# Side-chain swaps in a minibinder against a bacterial four helix bundle protein

The target was a bacterial four helix bundle protein.

Target sequence: MDILQEKAYAFALRIVRLSEYLNNEKKEFILSKKILDSGTNIGLLIEEGKQGENRPDFVQKYSVANKEAFKSNFLLRLLRDSKKVTRTQSASLLTDCEELQKLLITSLKTARKNE

Starting binder sequence: MKSKEELKKMSIAELVKYLREMADNIDEYKDKAEKVIEYLKILKKIVDKKAKDDPEKYALAKYILEELIIALRHEVKKKKEEEQ

Folding the sequences together gives this model.
Amino acid sequence: MDILQEKAYAFALRIVRLSEYLNNEKKEFILSKKILDSGTNIGLLIEEGKQGENRPDFVQKYSVANKEAFKSNFLLRLLRDSKKVTRTQSASLLTDCEELQKLLITSLKTARKNE
Amino acid sequence: MKSKEELKKMSIAELVKYLREMADNIDEYKDKAEKVIEYLKILKKIVDKKAKDDPEKYALAKYILEELIIALRHEVKKKKEEEQ
Repeated sequence: MDILQEKAYAFALRIVRLSEYLNNEKKEFILSKKILDSGTNIGLLIEEGKQGENRPDFVQKYSVANKEAFKSNFLLRLLRDSKKVTRTQSASLLTDCEELQKLLITSLKTARKNE
Repeated sequence: MKSKEELKKMSIAELVKYLREMADNIDEYKDKAEKVIEYLKILKKIVDKKAKDDPEKYALAKYILEELIIALRHEVKKKKEEEQ
């Protein structure tokens, strides 16, 4: 089992639940949609990259996945600072997000080195 | 902190209010995070049992509870790394 895929899926599931909470309990509809999109796209793009026809397609998909992870990081910090999530909860989410960023960077470095 | 019997008697409205208050004040539990986690695990067992017959009724309570445990576990891990 690929550790990057596993972690990206777990993060996406946690983000789905966060989005539901933001909608239903905080009446935050705009930022919830943005974090849902970016947070679930990480895993989606990883899946697309693994099904890719060639290495440039793999590199492109993982590069975009990493950009979605950076967008998710920004949105989580914004949700923290606007008090839609607690600082302790956001710290945990940010740690998960940053781990994905590191794993994606490592995968991209390996793929580019072998080109 | 409430006894196990007090927790079992809570209505869903009381439970959600209680969990929201804990979540709003989670930063105050950082120094005793391990004890609070054990307490929340007891509450989680009670909520999971109640939720079997009506999952939608307890969905919010389960979410808040699970996120509290995750966040406090993160604080425990972080504190141990600082002690190295």

Binding was never measured, and every structure and outcome described here is a computational prediction.

## The binder's helix 4 and neighbouring contacts

The first round swapped two binder residues, Asp27Ser and Glu67Trp, and predicted binding was weaker. In the parent (the best design so far), Asp27 on helix 2 hydrogen-bonded to the target's Thr88, while Glu67 on helix 4 formed a salt bridge with target Arg14 and a hydrogen bond with target Gln89. The variant could not be placed reliably, but removing both carboxylates plausibly cost it these polar links.

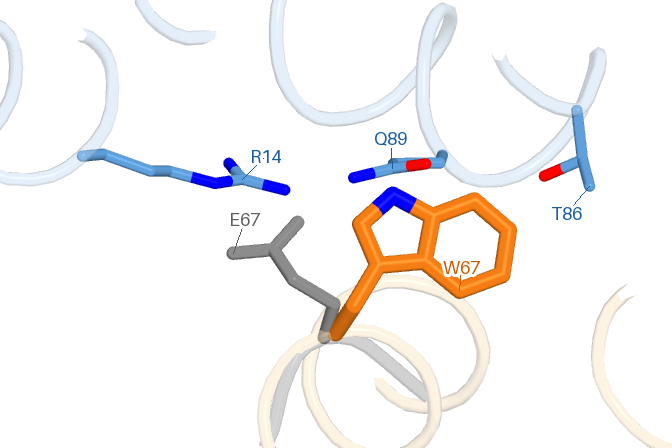
Glu67Trp, laid onto the parent's pose, beside target Arg14, Thr86 and Gln89, with the old side chain gray, the new one orange and the target's residues blue. These views use one predicted model apiece and draw its polar contacts as dashes; the text counts only contacts that most of the models share.

Tyr63Phe, Ala71Met and Glu75Phe, combined in round 2, lowered predicted affinity. The binder's Tyr63 had rested against target Arg17 and Tyr21 and hydrogen-bonded to Gln89, while its Ala71 and Glu75 both touched target Thr88. The new pose was uncertain. The missing hydroxyl or the added bulk near Thr88 could have been responsible.

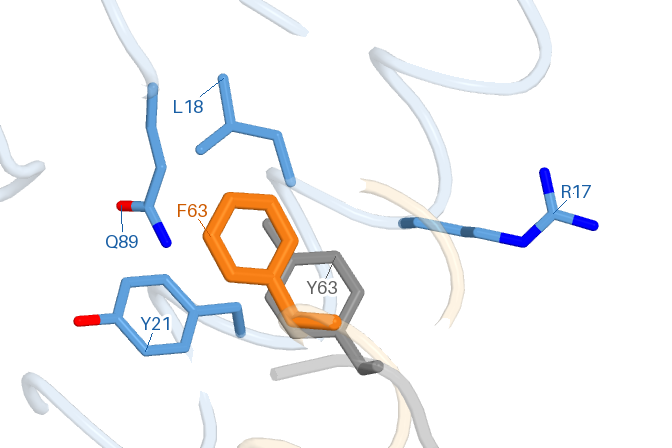
Tyr63Phe with target Arg17, Leu18, Tyr21 and Gln89.

Round 3 introduced Ile26Met, Leu60Met and Glu67Asn, giving a poorer predicted binder. Ile26 had lain against the target's Thr86 and Thr88, and Leu60 against its Tyr21 and Glu25. Methionine is more flexible than either, and neutral asparagine cannot form a salt bridge with target Arg14. With no dependable pose, these explanations remained conjecture.

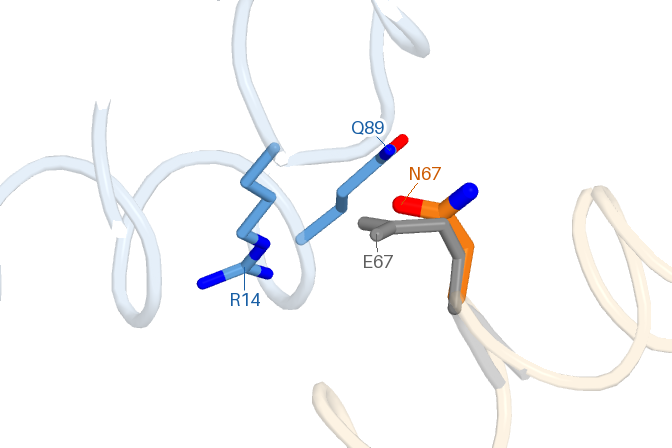
Glu67Asn, laid onto the parent's pose, near target Arg14 and Gln89.

With Glu66Gln and Ala71Glu in round 4, the modelled interface deteriorated. Glu66 had only grazed target Arg17, whereas Ala71 sat against target Thr88. A long, charged side chain may have fitted poorly in the place of a methyl group, although the variant's position was too uncertain to show this.

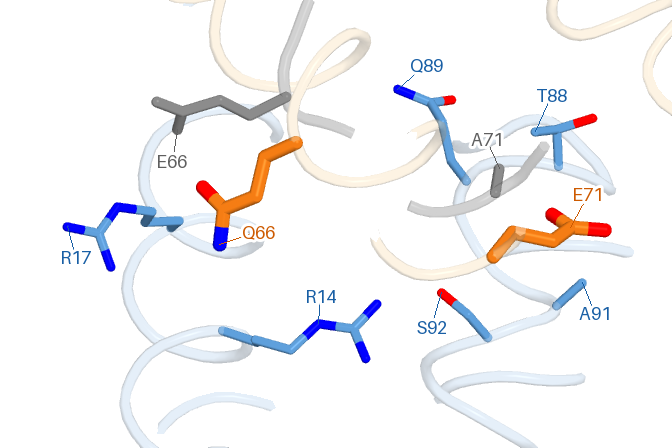
Ala71Glu and Glu66Gln with target Arg14, Arg17, Thr88 and Gln89.

Round 5, Tyr63Trp with His74Tyr, was inferior by the score and yielded no trustworthy pose. The binder's His74 had nestled against the target's Ala91, Ser92 and Thr95. Both swaps enlarged a ring already in contact with the target, so crowding was a possible cause.

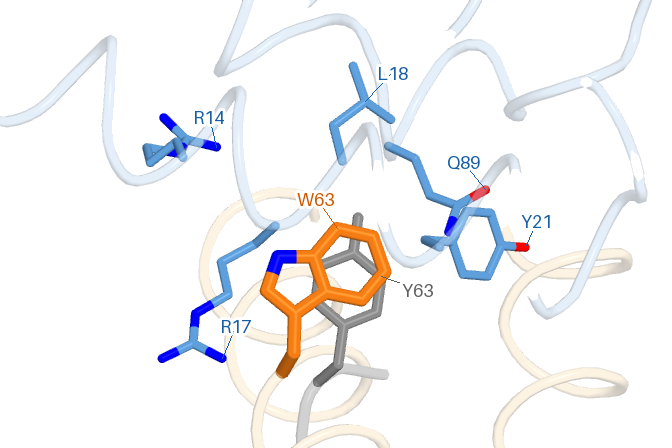
Tyr63Trp among target Arg14, Arg17, Tyr21 and Gln89.

Predicted binding was also weaker for Asp27Ala and His74Phe in round 6, and the binding mode was unresolved. Alanine could not reproduce the side-chain hydrogen bond to target Thr88, and phenylalanine offered no polar atoms to target Ser92 or Thr95. The starting design was still the parent.

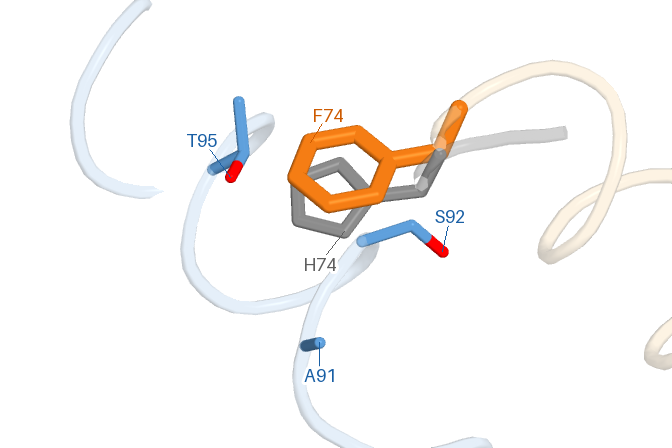
His74Phe facing target Ala91, Ser92 and Thr95.

## Helix 2 and the patch around target Thr88

Round 7 paired Ala23Met with Ile26Leu on helix 2, and predicted affinity was higher. Ala23 had scarcely reached target Thr86, but the longer methionine lay against Gln89. Leu26 contacted target Thr88 and Gln89, where isoleucine had contacted Thr86 and Thr88. Elsewhere, binder Asp24 gained a salt bridge with target Lys26, Asp27 a hydrogen bond to the backbone of target Thr88, and Ile64 a contact with target Tyr21. Leu60 lost its contact with that tyrosine, and Glu67 its hydrogen bond to target Gln89. The pair appeared to seat helix 2 more snugly, and both swaps were carried forward.

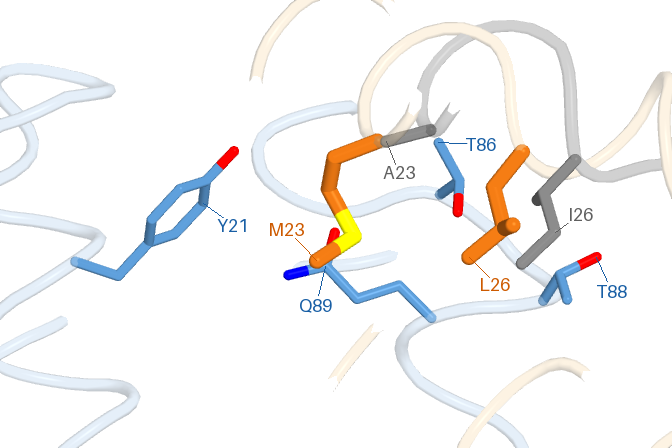
Ile26Leu and Ala23Met with target Tyr21, Thr86, Thr88 and Gln89.

The new parent received Val16Leu, His74Tyr and Glu75Arg in round 8, and the modelled interface deteriorated, leaving no reliable pose. Val16 had only brushed target Glu25, but His74 now hydrogen-bonded to target Thr95, a geometry that tyrosine was unlikely to match. Arginine at binder position 75 also reversed the charge beside target Thr88.

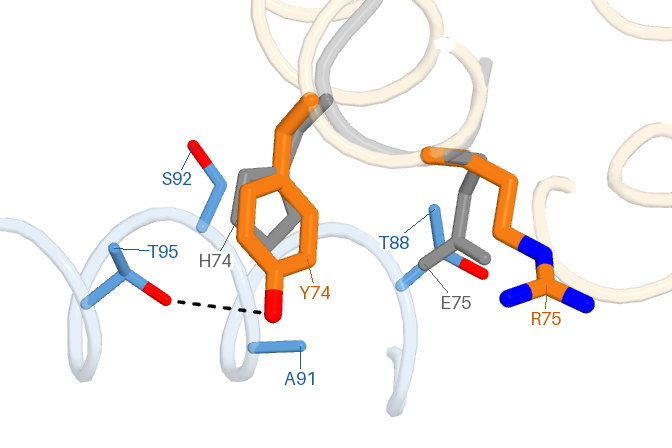
His74Tyr and Glu75Arg with target Thr88, Ala91, Ser92 and Thr95.

In round 9, Val16Leu with the reversions Met23Ala and Leu26Ile gave weaker predicted binding. The reversions removed the side chains that had reached target Gln89, a plausible cost. However, the variant could not be positioned with confidence, and Val16Leu might have contributed.

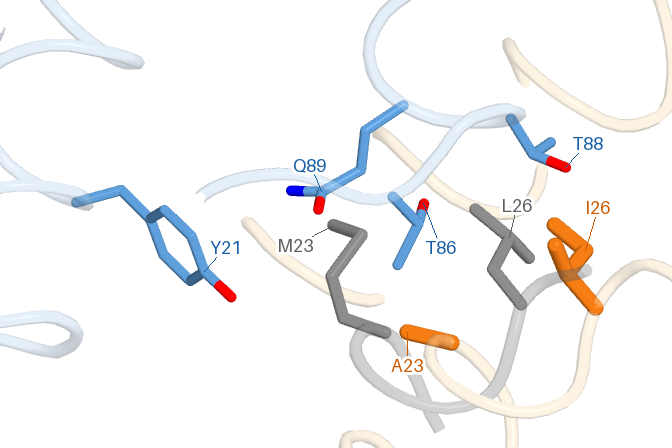
Leu26Ile and Met23Ala with target Tyr21, Thr86, Thr88 and Gln89.

Tyr63Phe and Glu75Gln made round 10 inferior by the score, with an uncertain pose. In this parent, Tyr63 leaned on target Arg17 and Tyr21 without a hydrogen bond to Gln89, and Glu75 touched target Thr88. Both swaps largely preserved shape, so the contacts offered little explanation.

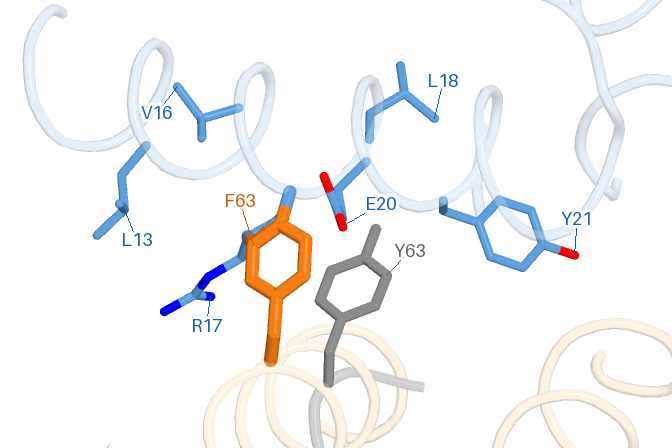
Tyr63Phe near target Arg17, Leu18, Glu20 and Tyr21.

Predicted affinity fell in round 11, which combined Lys30Asn and His74Tyr. Lys30, on helix 2, had rested against target Thr88. No firm pose emerged, but tyrosine at binder position 74 had accompanied a decline before, again suggesting a poor fit against target Ala91, Ser92 and Thr95.

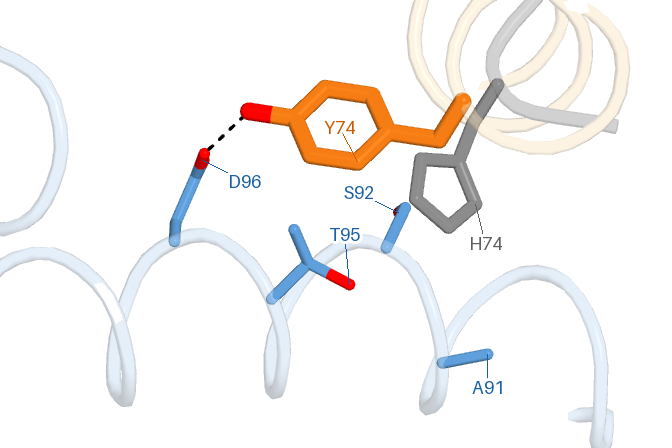
His74Tyr beside target Ala91, Ser92, Thr95 and Asp96.

Round 12 brought Asp27Gly, Tyr63Ala and Ala71Asp, and predicted binding was far weaker. Glycine removed the carboxylate that engaged target Thr88 and tends to destabilise helices. Alanine removed the ring covering target Arg17 and Tyr21, and aspartate put a charge where a methyl group had met Thr88. Any of these could explain the decline, and the variant had no credible placement.

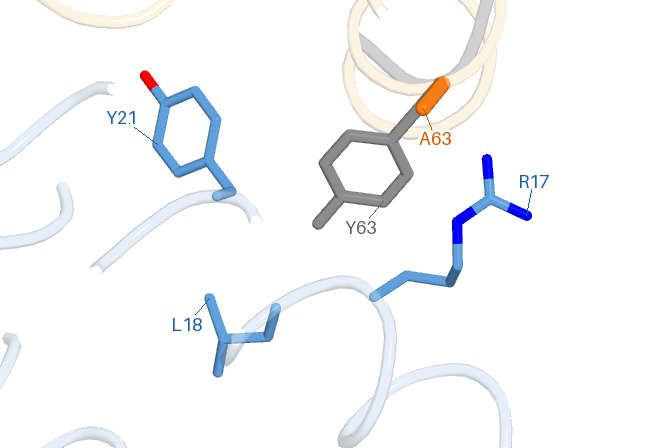
Tyr63Ala, laid onto the parent's pose, with target Arg17, Leu18 and Tyr21.

## The interface rim and the contacts it borders

Ser11Thr and Lys30Ser produced a better predicted binder in round 13. Binder position 11, in a loop, made no consistent target contact before or after. Ser30 only skimmed target Arg87 and Thr88, giving up the lysine's closer contact with Thr88, while binder Glu75 gained a salt bridge with Arg87. Removing a positive charge near that arginine may have helped, although neither swap was tested alone. Both passed into the parent.

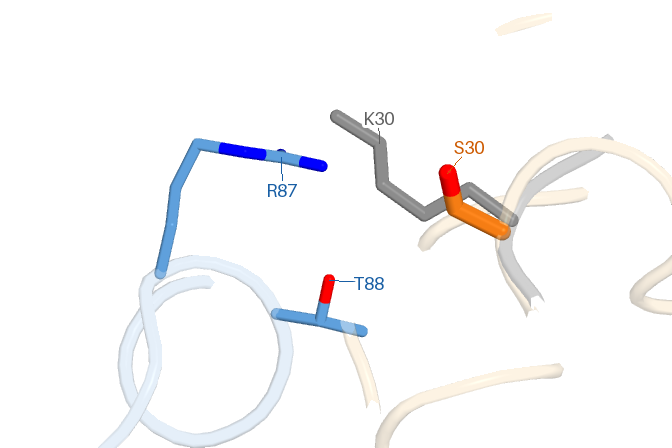
Lys30Ser next to target Arg87 and Thr88.

After Asp27Glu, Tyr63Phe and Glu67Gly in round 14, the modelled interface deteriorated sharply and no pose could be trusted. Glycine forfeited the salt bridge to target Arg14 and may have loosened helix 4. The longer glutamate may have missed the hydrogen bonds from Asp27 to target Thr88, while phenylalanine kept a ring but no hydroxyl at the position facing target Arg17 and Tyr21.

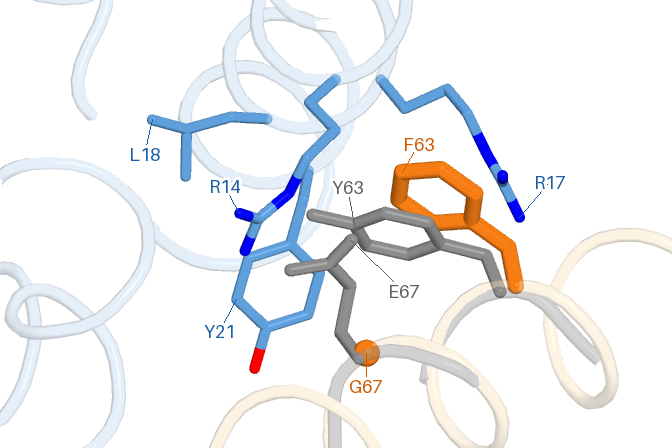
Tyr63Phe and Glu67Gly, laid onto the parent's pose, with target Arg14, Arg17, Leu18 and Tyr21.

Round 15 tested Met23Phe and Leu26Tyr, and predicted affinity was lower. Phe23 reached target Tyr21 and Thr86 as well as Gln89, but Tyr26 lost the leucine's contact with Gln89 and hardly met Thr88. Binder Leu60 regained target Tyr21, and Tyr63 and Glu67 hydrogen-bonded to target Gln89. Against this, Arg20 no longer lay against target Glu25, nor Ile64 against target Tyr21. The rings seemed to redistribute contacts at the expense of the fit at position 26.

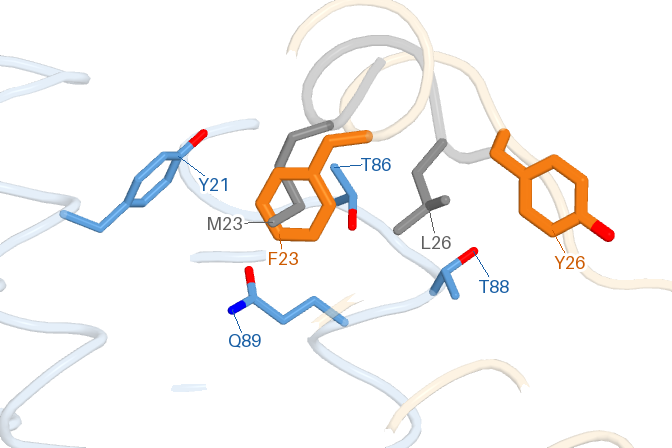
Met23Phe and Leu26Tyr with target Tyr21, Thr86, Thr88 and Gln89.

His74Tyr, Glu75Leu and Lys78Asp, all on helix 4, made round 16 a much poorer predicted binder with no dependable pose. Lys78 had been close to the like-charged target Arg87, so aspartate might have relieved a repulsion. Any such benefit was probably outweighed by removing Glu75, which formed a salt bridge with that arginine, and His74, which hydrogen-bonded to target Thr95.

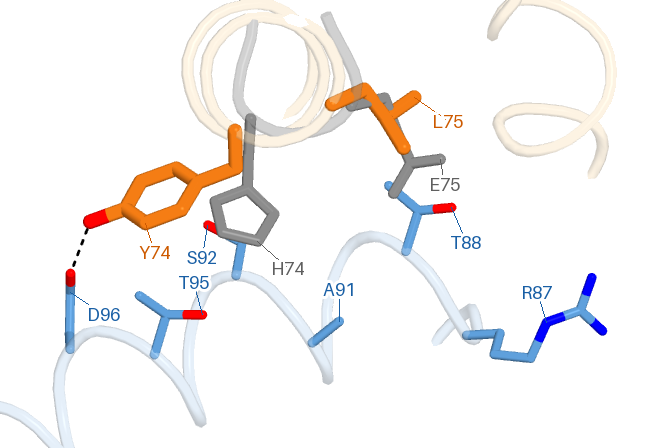
His74Tyr and Glu75Leu with target Arg87, Thr88, Ser92 and Thr95.

Round 17 applied Met23Ala and Leu26Ile on their own, and predicted binding weakened. The binder shifted: Ala23 made a backbone hydrogen bond with target Thr88, and Ile26 only grazed target Arg87 and Thr88. Binder Leu60, Tyr63 and Ile70 gained contacts with target Tyr21, Gln89 and Arg14, respectively, but the salt bridges from Arg20 to target Glu25 and from Asp24 to target Lys26 broke. This supported a role for Met23 and Leu26, as a pair, in positioning helix 2.

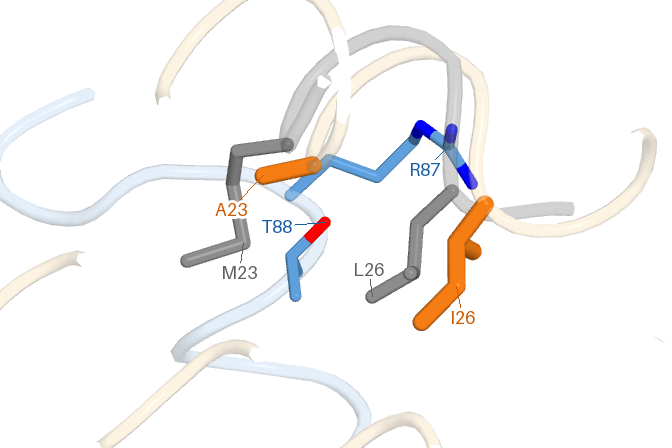
Met23Ala and Leu26Ile near target Arg87 and Thr88, with the parent laid onto the variant's pose.

With Glu56Gln, Leu65Val and Glu66Asn on helix 4, round 18 was far superior by the score. None of the new side chains contacted the target consistently, and Asn66 gave up the salt bridge that Glu66 had by then formed with target Arg17. Nevertheless, binder Leu60 regained target Tyr21, and Tyr63 and Glu67 hydrogen-bonded to target Gln89, while Arg20 kept its salt bridge with target Glu25 but lost its close packing. Helix 4 may have settled more favourably, though the contacts did not fully explain so large a gain. All three swaps were kept.

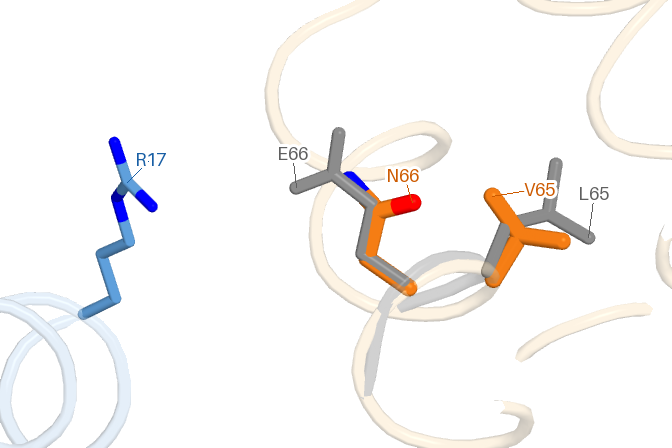
Glu66Asn and Leu65Val with target Arg17.

In round 19, Asp27Glu and Glu75Asn left predicted affinity far lower. Asp27 had lain against target Arg87 and hydrogen-bonded to the backbones of Arg87 and Thr88 and to the Thr88 side chain. Glu27 merely brushed Thr88, and Asn75 lost steady contact with the target. Binder Leu26 also let go of target Gln89, and Ile64 of target Tyr21. Because Glu27 retained the charge, side-chain length appeared to matter here, although Glu75Asn may have shared in the loss.

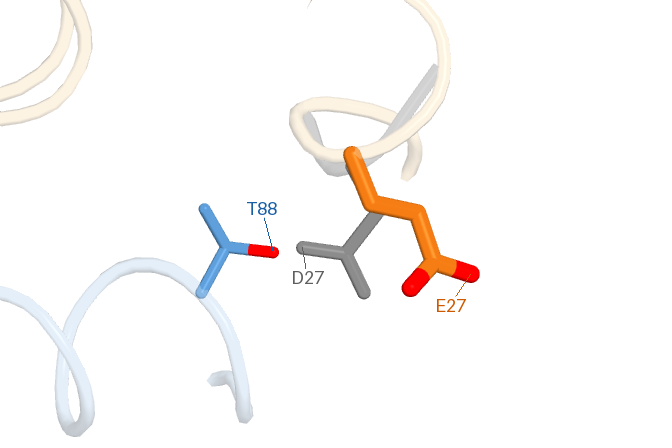
Asp27Glu beside target Thr88, with the parent laid onto the variant's pose.

## The interface as a whole

The best design came from round 18 and carried Ser11Thr, Ala23Met, Ile26Leu, Lys30Ser, Glu56Gln, Leu65Val and Glu66Asn. Its predicted binding was far stronger than that of the starting design, and its interface was modelled with confidence.

Final binder sequence: MKSKEELKKMTIAELVKYLREMMDNLDEYSDKAEKVIEYLKILKKIVDKKAKDDPQKYALAKYIVNELIIALRHEVKKKKEEEQ

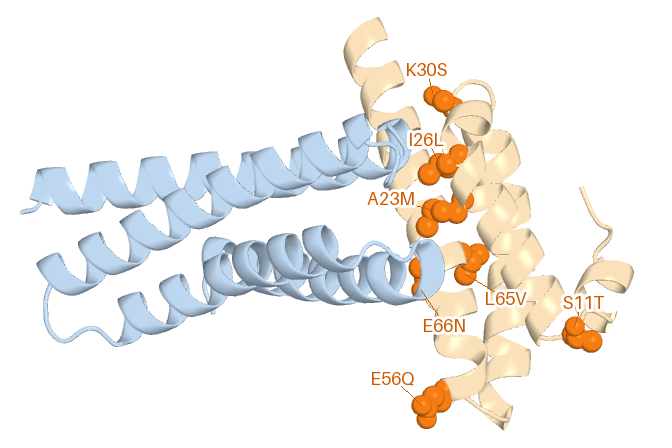
The whole final complex, with the target pale blue, the binder pale orange and the side chains that differ from the start as orange spheres.

Because swaps always came in groups, the preferences at single positions were inferences. Around the target's Arg87, Thr88 and Gln89, the predictions favoured a short carboxylate at binder position 27 for hydrogen bonding, leucine at 26 paired with methionine at 23, a small alanine at 71 and glutamate at 75. Against target Ala91, Ser92 and Thr95, they favoured the compact, polar ring of His74.

Along the target's Arg14, Arg17 and Tyr21, the favoured binder residues were Glu67, which paired with Arg14, Tyr63, which covered Arg17 and Tyr21, and the aliphatic Leu60 and Ile64 against Tyr21. Glu67 and Tyr63 also tied this patch to target Gln89 through hydrogen bonds. Complementary charges completed the interface, with binder Arg20 meeting target Glu25 and binder Asp24 meeting target Lys26.

The predictions disfavoured variants that replaced Asp27, Tyr63, Glu67 or Glu75, put larger rings at binder position 74 or aromatics at 23 and 26, or added bulk or charge at 71. They favoured keeping these contacts intact and adjusting the periphery, where the best design had small, neutral polar side chains at 30 and 66, even at the price of a salt bridge to target Arg17.